Side-chain recognition between a minibinder and L-ectoine synthase

The target is L-ectoine synthase from Enterobacterales, the enzyme that closes the ring of the protective solute ectoine.

Target sequence, possibly a single domain of the protein: MEFIKNRFCHWNGEHLVVDTMARSHKMVNSMGTGEGLVSFDGFGADLIRFSKDEGMQNHTHLGHHILFVLSGTGYVIYAGEKHKIEPGVCYFVNGQIDHAIKATSDLVMLVVGNNHCAVDSQDRTTLVPYREGTPEELKV

Starting sequence of the 65-residue minibinder: MLLEEFNKYMAEFKDAIFDLLSSSPGFSSEDIDPNDPDFREKFKIVKELFQKLIEIEEKMEEEQQ

The two are predicted to dock like this:
Amino acid sequence: MEFIKNRFCHWNGEHLVVDTMARSHKMVNSMGTGEGLVSFDGFGADLIRFSKDEGMQNHTHLGHHILFVLSGTGYVIYAGEKHKIEPGVCYFVNGQIDHAIKATSDLVMLVVGNNHCAVDSQDRTTLVPYREGTPEELKV
Amino acid sequence: MLLEEFNKYMAEFKDAIFDLLSSSPGFSSEDIDPNDPDFREKFKIVKELFQKLIEIEEKMEEEQQ
Repeated sequence: MEFIKNRFCHWNGEHLVVDTMARSHKMVNSMGTGEGLVSFDGFGADLIRFSKDEGMQNHTHLGHHILFVLSGTGYVIYAGEKHKIEPGVCYFVNGQIDHAIKATSDLVMLVVGNNHCAVDSQDRTTLVPYREGTPEELKV
Repeated sequence: MLLEEFNKYMAEFKDAIFDLLSSSPGFSSEDIDPNDPDFREKFKIVKELFQKLIEIEEKMEEEQQ
């Protein structure tokens, strides 16, 4: 199989390339964008993108997520703890625990979860304050 | 151990989710035919594995409390 035009990525002969998405939407409570890849019966997957220094503010939601870093770098704050992320990182988020993302480059992630909401839904996230002691440079 | 069990199902989930997404007809949920038998089978596997991961993670949270 040399080329699959209907996928979100392709092999260019040397590297896996994450394709430019044709149907991106601005996400609520973020300067990032997202595109739905699959959504059925409350479960879904999206590609989300942030420019350097952007991300997701500290928040909670009803559903749980598994996130895969496909391209770029950044930090996740989860229960007030800082975690570096880079391509190949995969992590689980309990949605009821406060978490945030800060991109340190252009960042592309695959996010998969239950209780799935559209990327532009007002109900997708509930903003909460960052925990005391969070470095200002990690806030968005 | 719960963490070892979690990592086992996470590895299976990784394979299942990329199998599902790589066999989709497009890059948008608008292109998904929910009645396609191949989609339904792969989607069911992904949901079952995700549900197992939720259950294990919640039990790990309970043990920390």

The site is a largely hydrophobic surface built from β-strands. It includes target V38, F40, F43, I66, F68, F92, L110 and V112, along with polar residues such as N6, R23, D41 and N94. The binder covers it with two helices and the loop that joins them.

All structures here are computed, and the consequence of each substitution is deduced from the predicted interface, not measured. Each round modifies the parent sequence, meaning the best design up to that point.

1. F18V and F27Y, made together, are predicted to be damaging. In the parent sequence, binder F18 in the first helix lies against target F8, F68 and L110, while binder F27 in the loop meets target N6, R7 and F8. The variant cannot be placed reliably on the target. Valine may be too short to replace the ring, or the tyrosine hydroxyl may fit poorly, but the two effects cannot be separated.

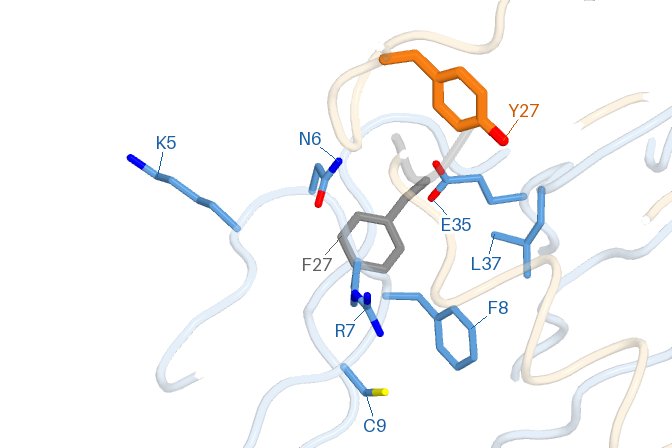
F27Y is overlaid on the parent pose, with the old side chain gray, the new one orange and target residues, including N6, R7 and F8, blue. These views use one predicted model apiece and draw its polar contacts as dashes; the discussion ignores those that don't recur across predictions.

2. With F13W, the modelled interaction gets weaker. Binder F13 projects from the first helix into a hydrophobic cluster of target F43, I66, F68 and V112. No dependable arrangement emerges for the tryptophan variant. Since both side chains are aromatic, the likely difficulty is the size and shape of the indole.

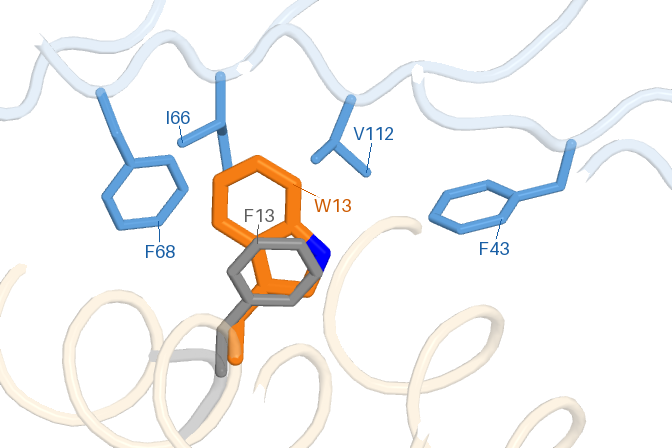
F13W is overlaid on the parent pose among target F43, I66, F68 and V112.

3. F50K is predicted to be severely damaging. Binder F50, in the second helix, nestles among target F43, H64, H65, I66, G113 and N114. With lysine, the binder's position becomes uncertain. The substitution presumably removes a broad packing surface and also puts a charge where water has limited access.

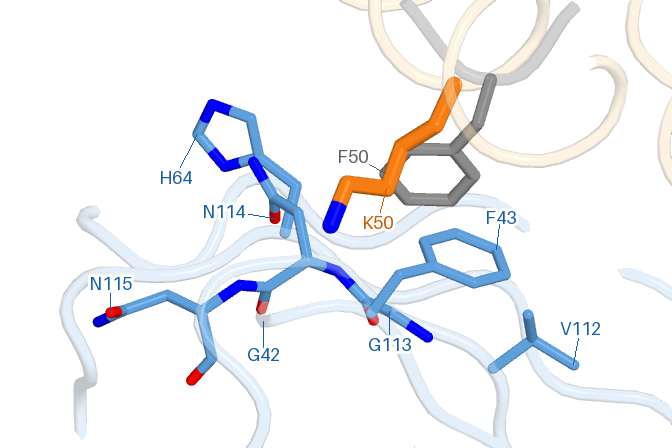
F50K is superimposed on the parent pose near target F43, H64, G113 and N114.

4. K47I weakens the modelled interaction. Binder K47, in the second helix, forms a salt bridge with target D41 and also rests against target F43. Isoleucine offers hydrocarbon surface but cannot pair with a carboxylate. Loss of that pairing is a reasonable explanation, although the variant's own contacts cannot be assigned with confidence.

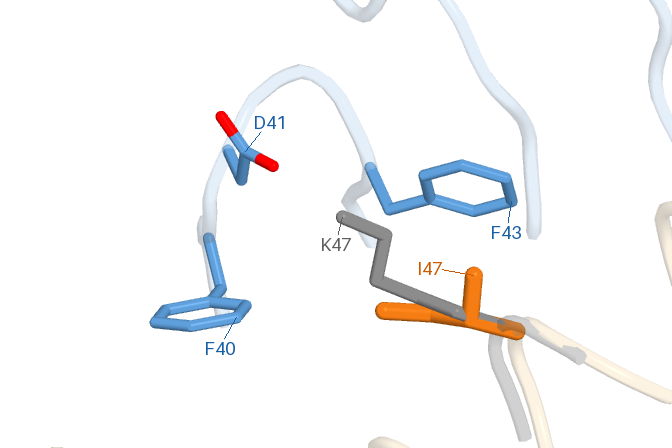
K47I is shown with target F40, D41 and F43.

5. K14R is predicted to be tolerated, with no clear gain. Lysine and arginine at this first-helix position both lie along target F68 and C90, which suggests that either long, positively charged side chain supplies enough packing surface. The parent sequence keeps K14.

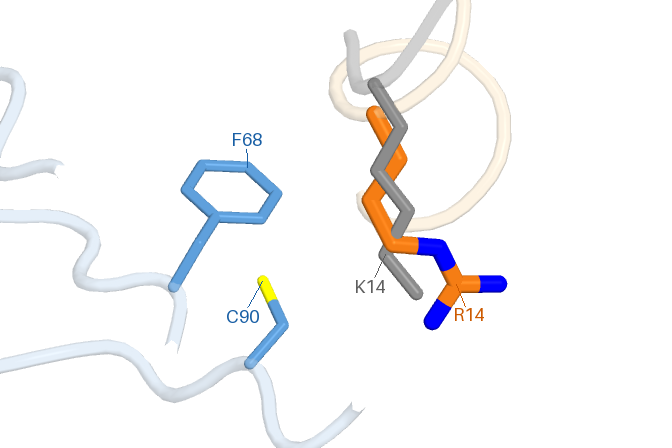
K14R appears beside target F68 and C90.

6. G26S leaves the modelled interaction essentially unchanged. Binder G26, in the loop, only grazes target N6, and serine finds no consistent partner. Contacts of binder F27 with target F8 and of binder S29 with target V38 disappear at no evident cost. The substitution is not carried forward.

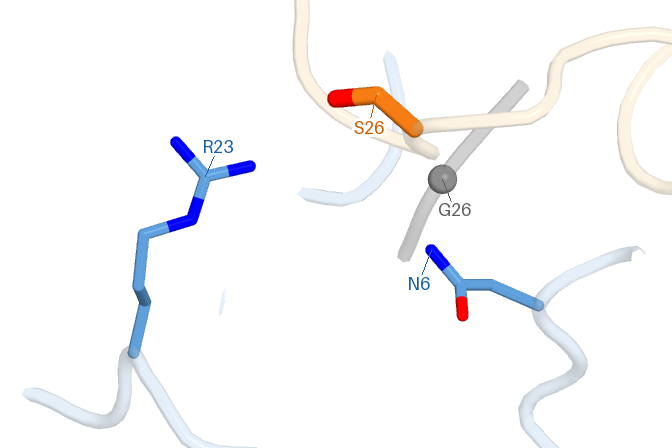
G26S is shown with target N6 and R23.

7. With L20F, the modelled interaction gets stronger. Binder L20, in the first helix, has no persistent contact with the target, whereas phenylalanine reaches target V38. Elsewhere, binder F43 gains a contact with target D41. The larger ring probably covers hydrophobic surface that leucine leaves open. F20 enters the parent sequence.

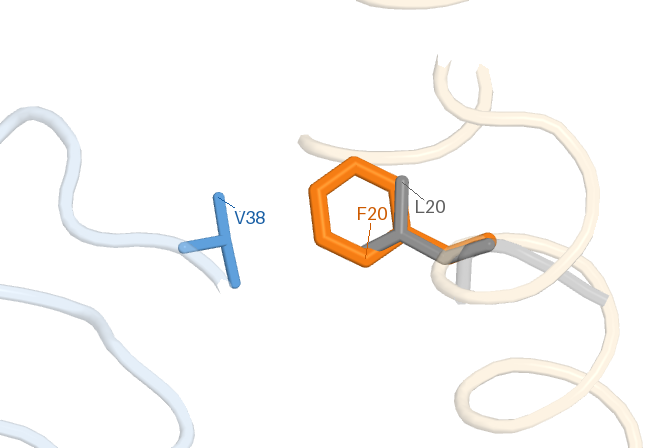
L20F appears next to target V38.

8. G26P is predicted to be damaging. In the current parent sequence, binder G26 just brushes target N6 and L37, and the proline variant has no well-defined placement. Such marginal contacts do not explain the loss. Because serine is tolerated here, proline's restricted backbone and missing amide hydrogen are more plausible causes than a strict need for glycine.

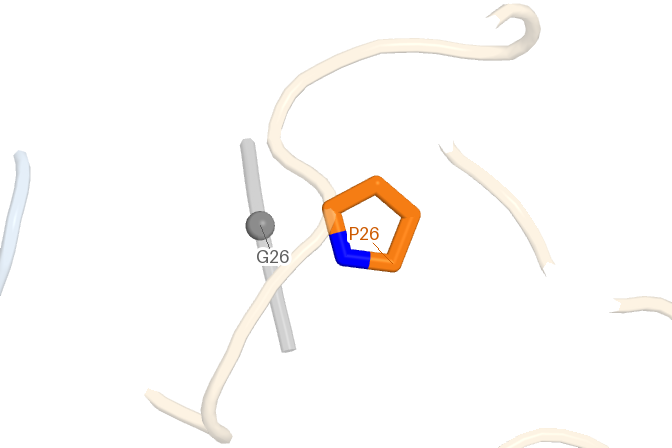
G26P is shown with no target residue near enough to be drawn.

9. F39M makes the modelled interaction much weaker. Binder F39, in the second helix, sits against target F40, and with methionine the geometry of the complex is unresolved. Methionine is also hydrophobic, so the size of the loss suggests that a flat, rigid ring suits this aromatic partner far better than a flexible chain does.

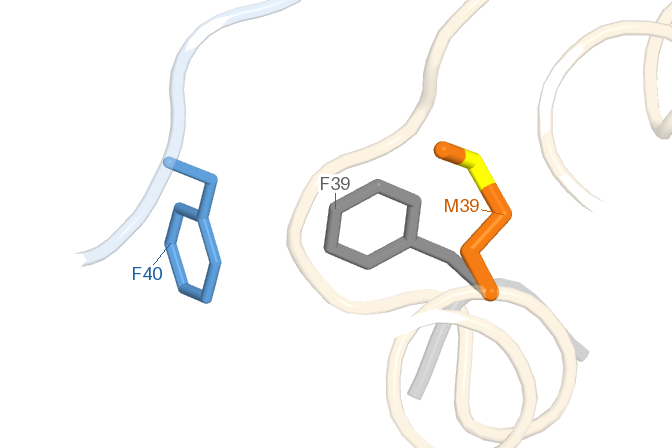
F39M is laid over the parent pose beside target F40.

10. V46K is predicted to be damaging. Both side chains touch target F43 from the second helix, but the binder shifts. Binder M10, F43 and L53 gain contacts with target Y91, V38 and F92, respectively, while binder I17 leaves target V112 and binder F18 leaves target F8 and L110. Accommodating a long, charged side chain appears to cost first-helix packing that the new contacts do not repay.

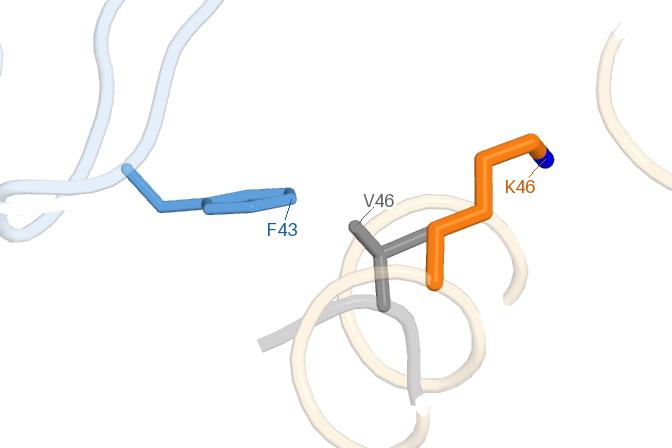
V46K is shown with target F43.

11. S24L is predicted to be advantageous. Binder S24, in the loop, makes a backbone hydrogen bond with target N6, whereas leucine leans on target V38. Binder F18 also loses its contact with target F8. Additional nonpolar cover for the valine, which binder F20 reaches in round 7, seems to outweigh what is given up. L24 is carried forward.

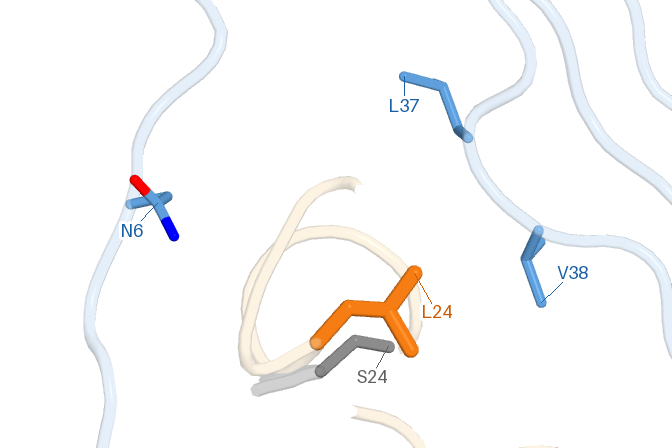
S24L appears with target N6, L37 and V38.

12. E57D is predicted to be tolerated, performing about as well as the parent sequence. Binder E57, in the second helix, touches target F92 and hydrogen-bonds to target N94. The shorter aspartate keeps only the first of these contacts. Binder I17 also parts from target F43, and binder K47 loses a hydrogen bond to the backbone of target D41. These interactions apparently contribute little on balance, but with no gain, E57 stays.

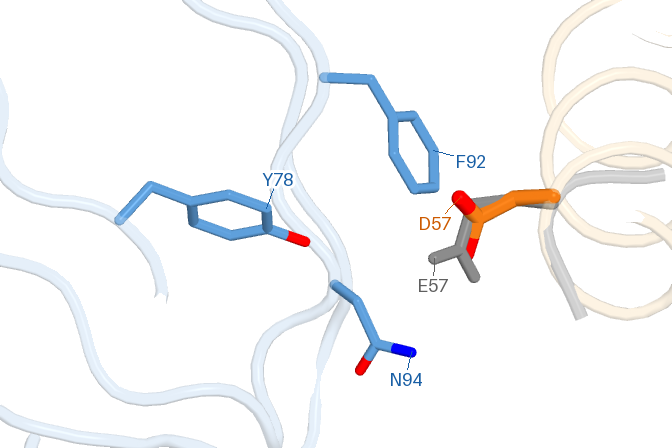
E57D is shown near target Y78, F92 and N94.

13. When L24F is combined with I32M, the modelled interaction gets weaker. Binder loop residues L24 and I32 both contact target V38, and neither replacement engages the target consistently. Binder I17 also loses touch with target F43. Branched aliphatic side chains may fit best around the valine, though either substitution could be responsible.

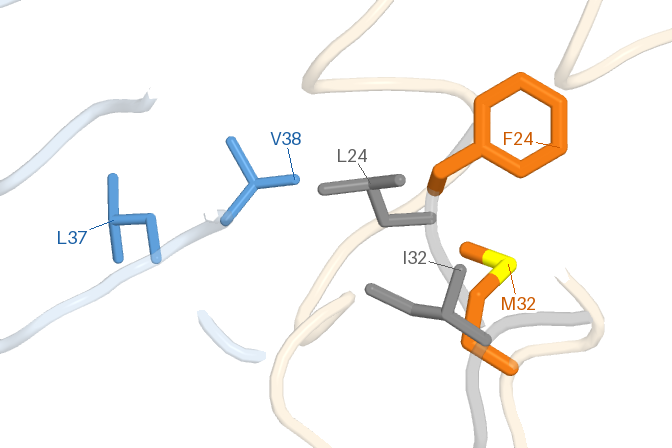
L24F and I32M appear beside target L37 and V38.

14. S29E strengthens the modelled interaction. By this stage binder S29, in the loop, has no stable target contact, while glutamate extends to target V38. No salt bridge is seen, so the benefit may come from the reach of its methylene groups more than from its charge. E29 joins the parent sequence.

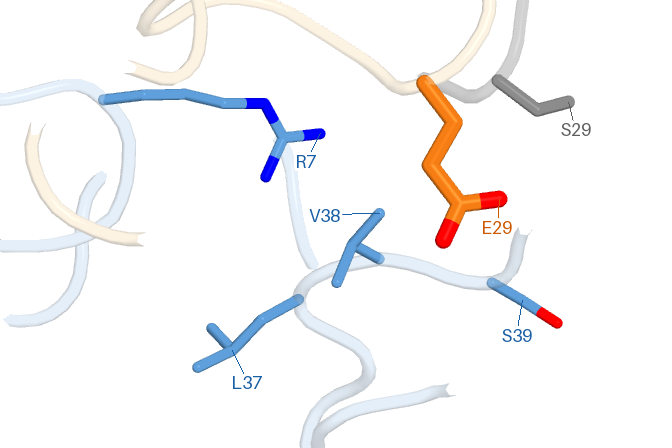
S29E is shown with target R7, L37, V38 and S39.

15. F39M, repeated in the updated parent sequence, is again predicted to be severely damaging. Binder F39 lies against target F40, but methionine holds no lasting contact. Binder M10 also separates from target C90, and target D41 loses both its packing with binder F43 and its backbone hydrogen bond with binder K47. The ring at position 39 thus seems to help seat the binder well beyond its own contact.

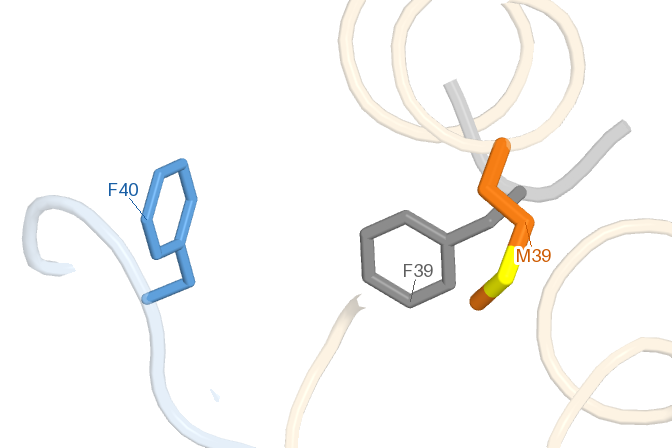
F39M appears next to target F40.

16. P34T and F43H together are predicted to be advantageous. In the binder loop, threonine contacts target F40 as proline does. In the second helix, binder F43 rests against target F40, D41 and F43. Histidine keeps the packing with both target phenylalanines and adds hydrogen bonds to their backbones, while binder F27 regains target F8. A ring that both packs and hydrogen-bonds is an attractive explanation, but a change in loop flexibility may also contribute, and neither substitution is tested alone. Both pass into the parent sequence.

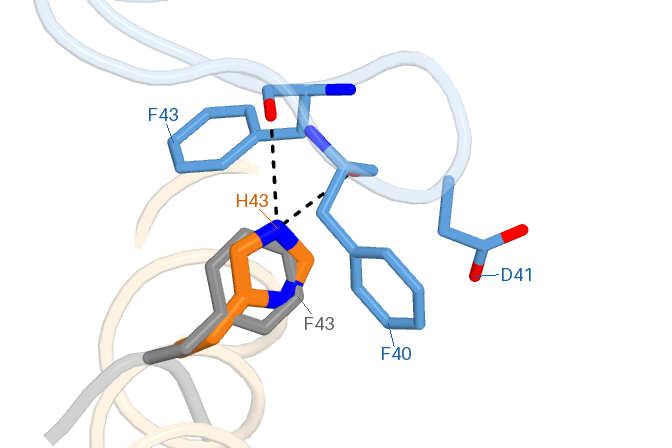
Binder F43H is shown with target F40, D41 and F43.

17. With S22N and F50Q, the modelled interaction gets much weaker. Binder S22, in the first helix, makes only glancing contact with target N6, whereas binder F50 is surrounded by target F43, H64, H65, I66 and G113. The variant has no trustworthy placement. Its resemblance to round 3 points to loss of the ring, although a contribution from S22N cannot be excluded.

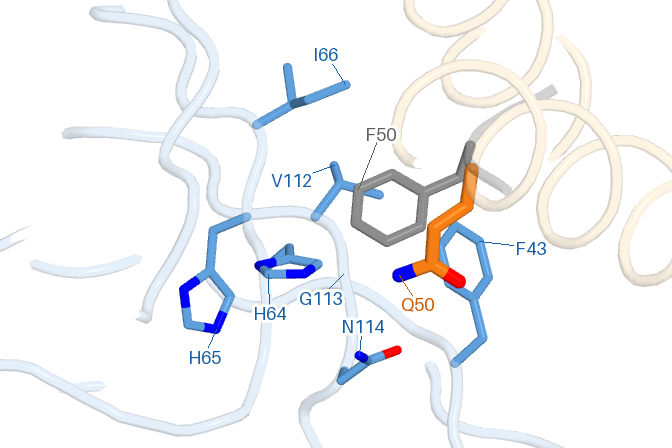
F50Q is overlaid on the parent pose near target F43, H64, H65, I66 and G113.

The best design is the one from round 16, carrying L20F, S24L, S29E, P34T and F43H. Its interface is confidently modelled, and its predicted interaction is much stronger than that of the starting design.

Final sequence: MLLEEFNKYMAEFKDAIFDFLSSLPGFSEEDIDTNDPDFREKHKIVKELFQKLIEIEEKMEEEQQ

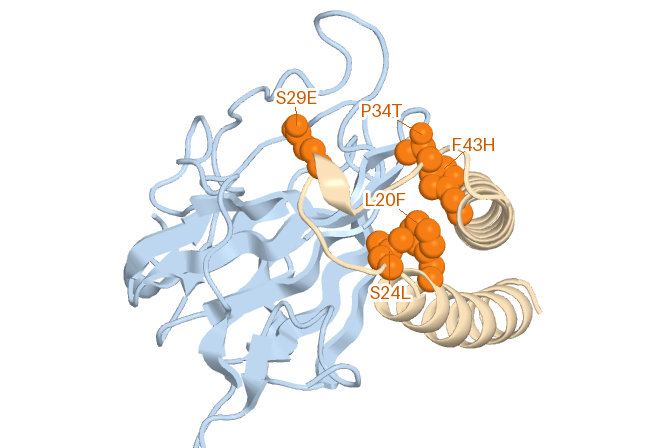
The whole final complex shows the target in pale blue and the binder in pale orange, with side chains that differ from the start as orange spheres.

The predictions favor a binder that covers the target's strands with closely fitted hydrophobic side chains. The strongest evidence is for phenylalanine at binder position 39, against target F40, and at position 50, against target F43 and H64 to I66. In the first helix, binder F13 is preferred to tryptophan and works with M10, I17, F18 and L21 to cover the surface around target I66, F68, L110 and V112. Target V38 rewards added packing from binder F20 and L24. Glutamate is preferred to serine at binder position 29, although in the final model it lies against target R23 instead of V38, leaving its role uncertain.

Among polar residues, the predictions favor lysine at binder position 47, opposite target D41, and histidine at position 43, within reach of the target backbone, the latter judged only together with binder T34. Conservative substitutions at binder positions 14 and 57 make little computed difference. The changes to avoid are replacing the ring at 39 or 50, enlarging it at 13, placing lysine at 46 or proline at 26, and removing the charge at 47, along with the pairs F18V with F27Y and L24F with I32M.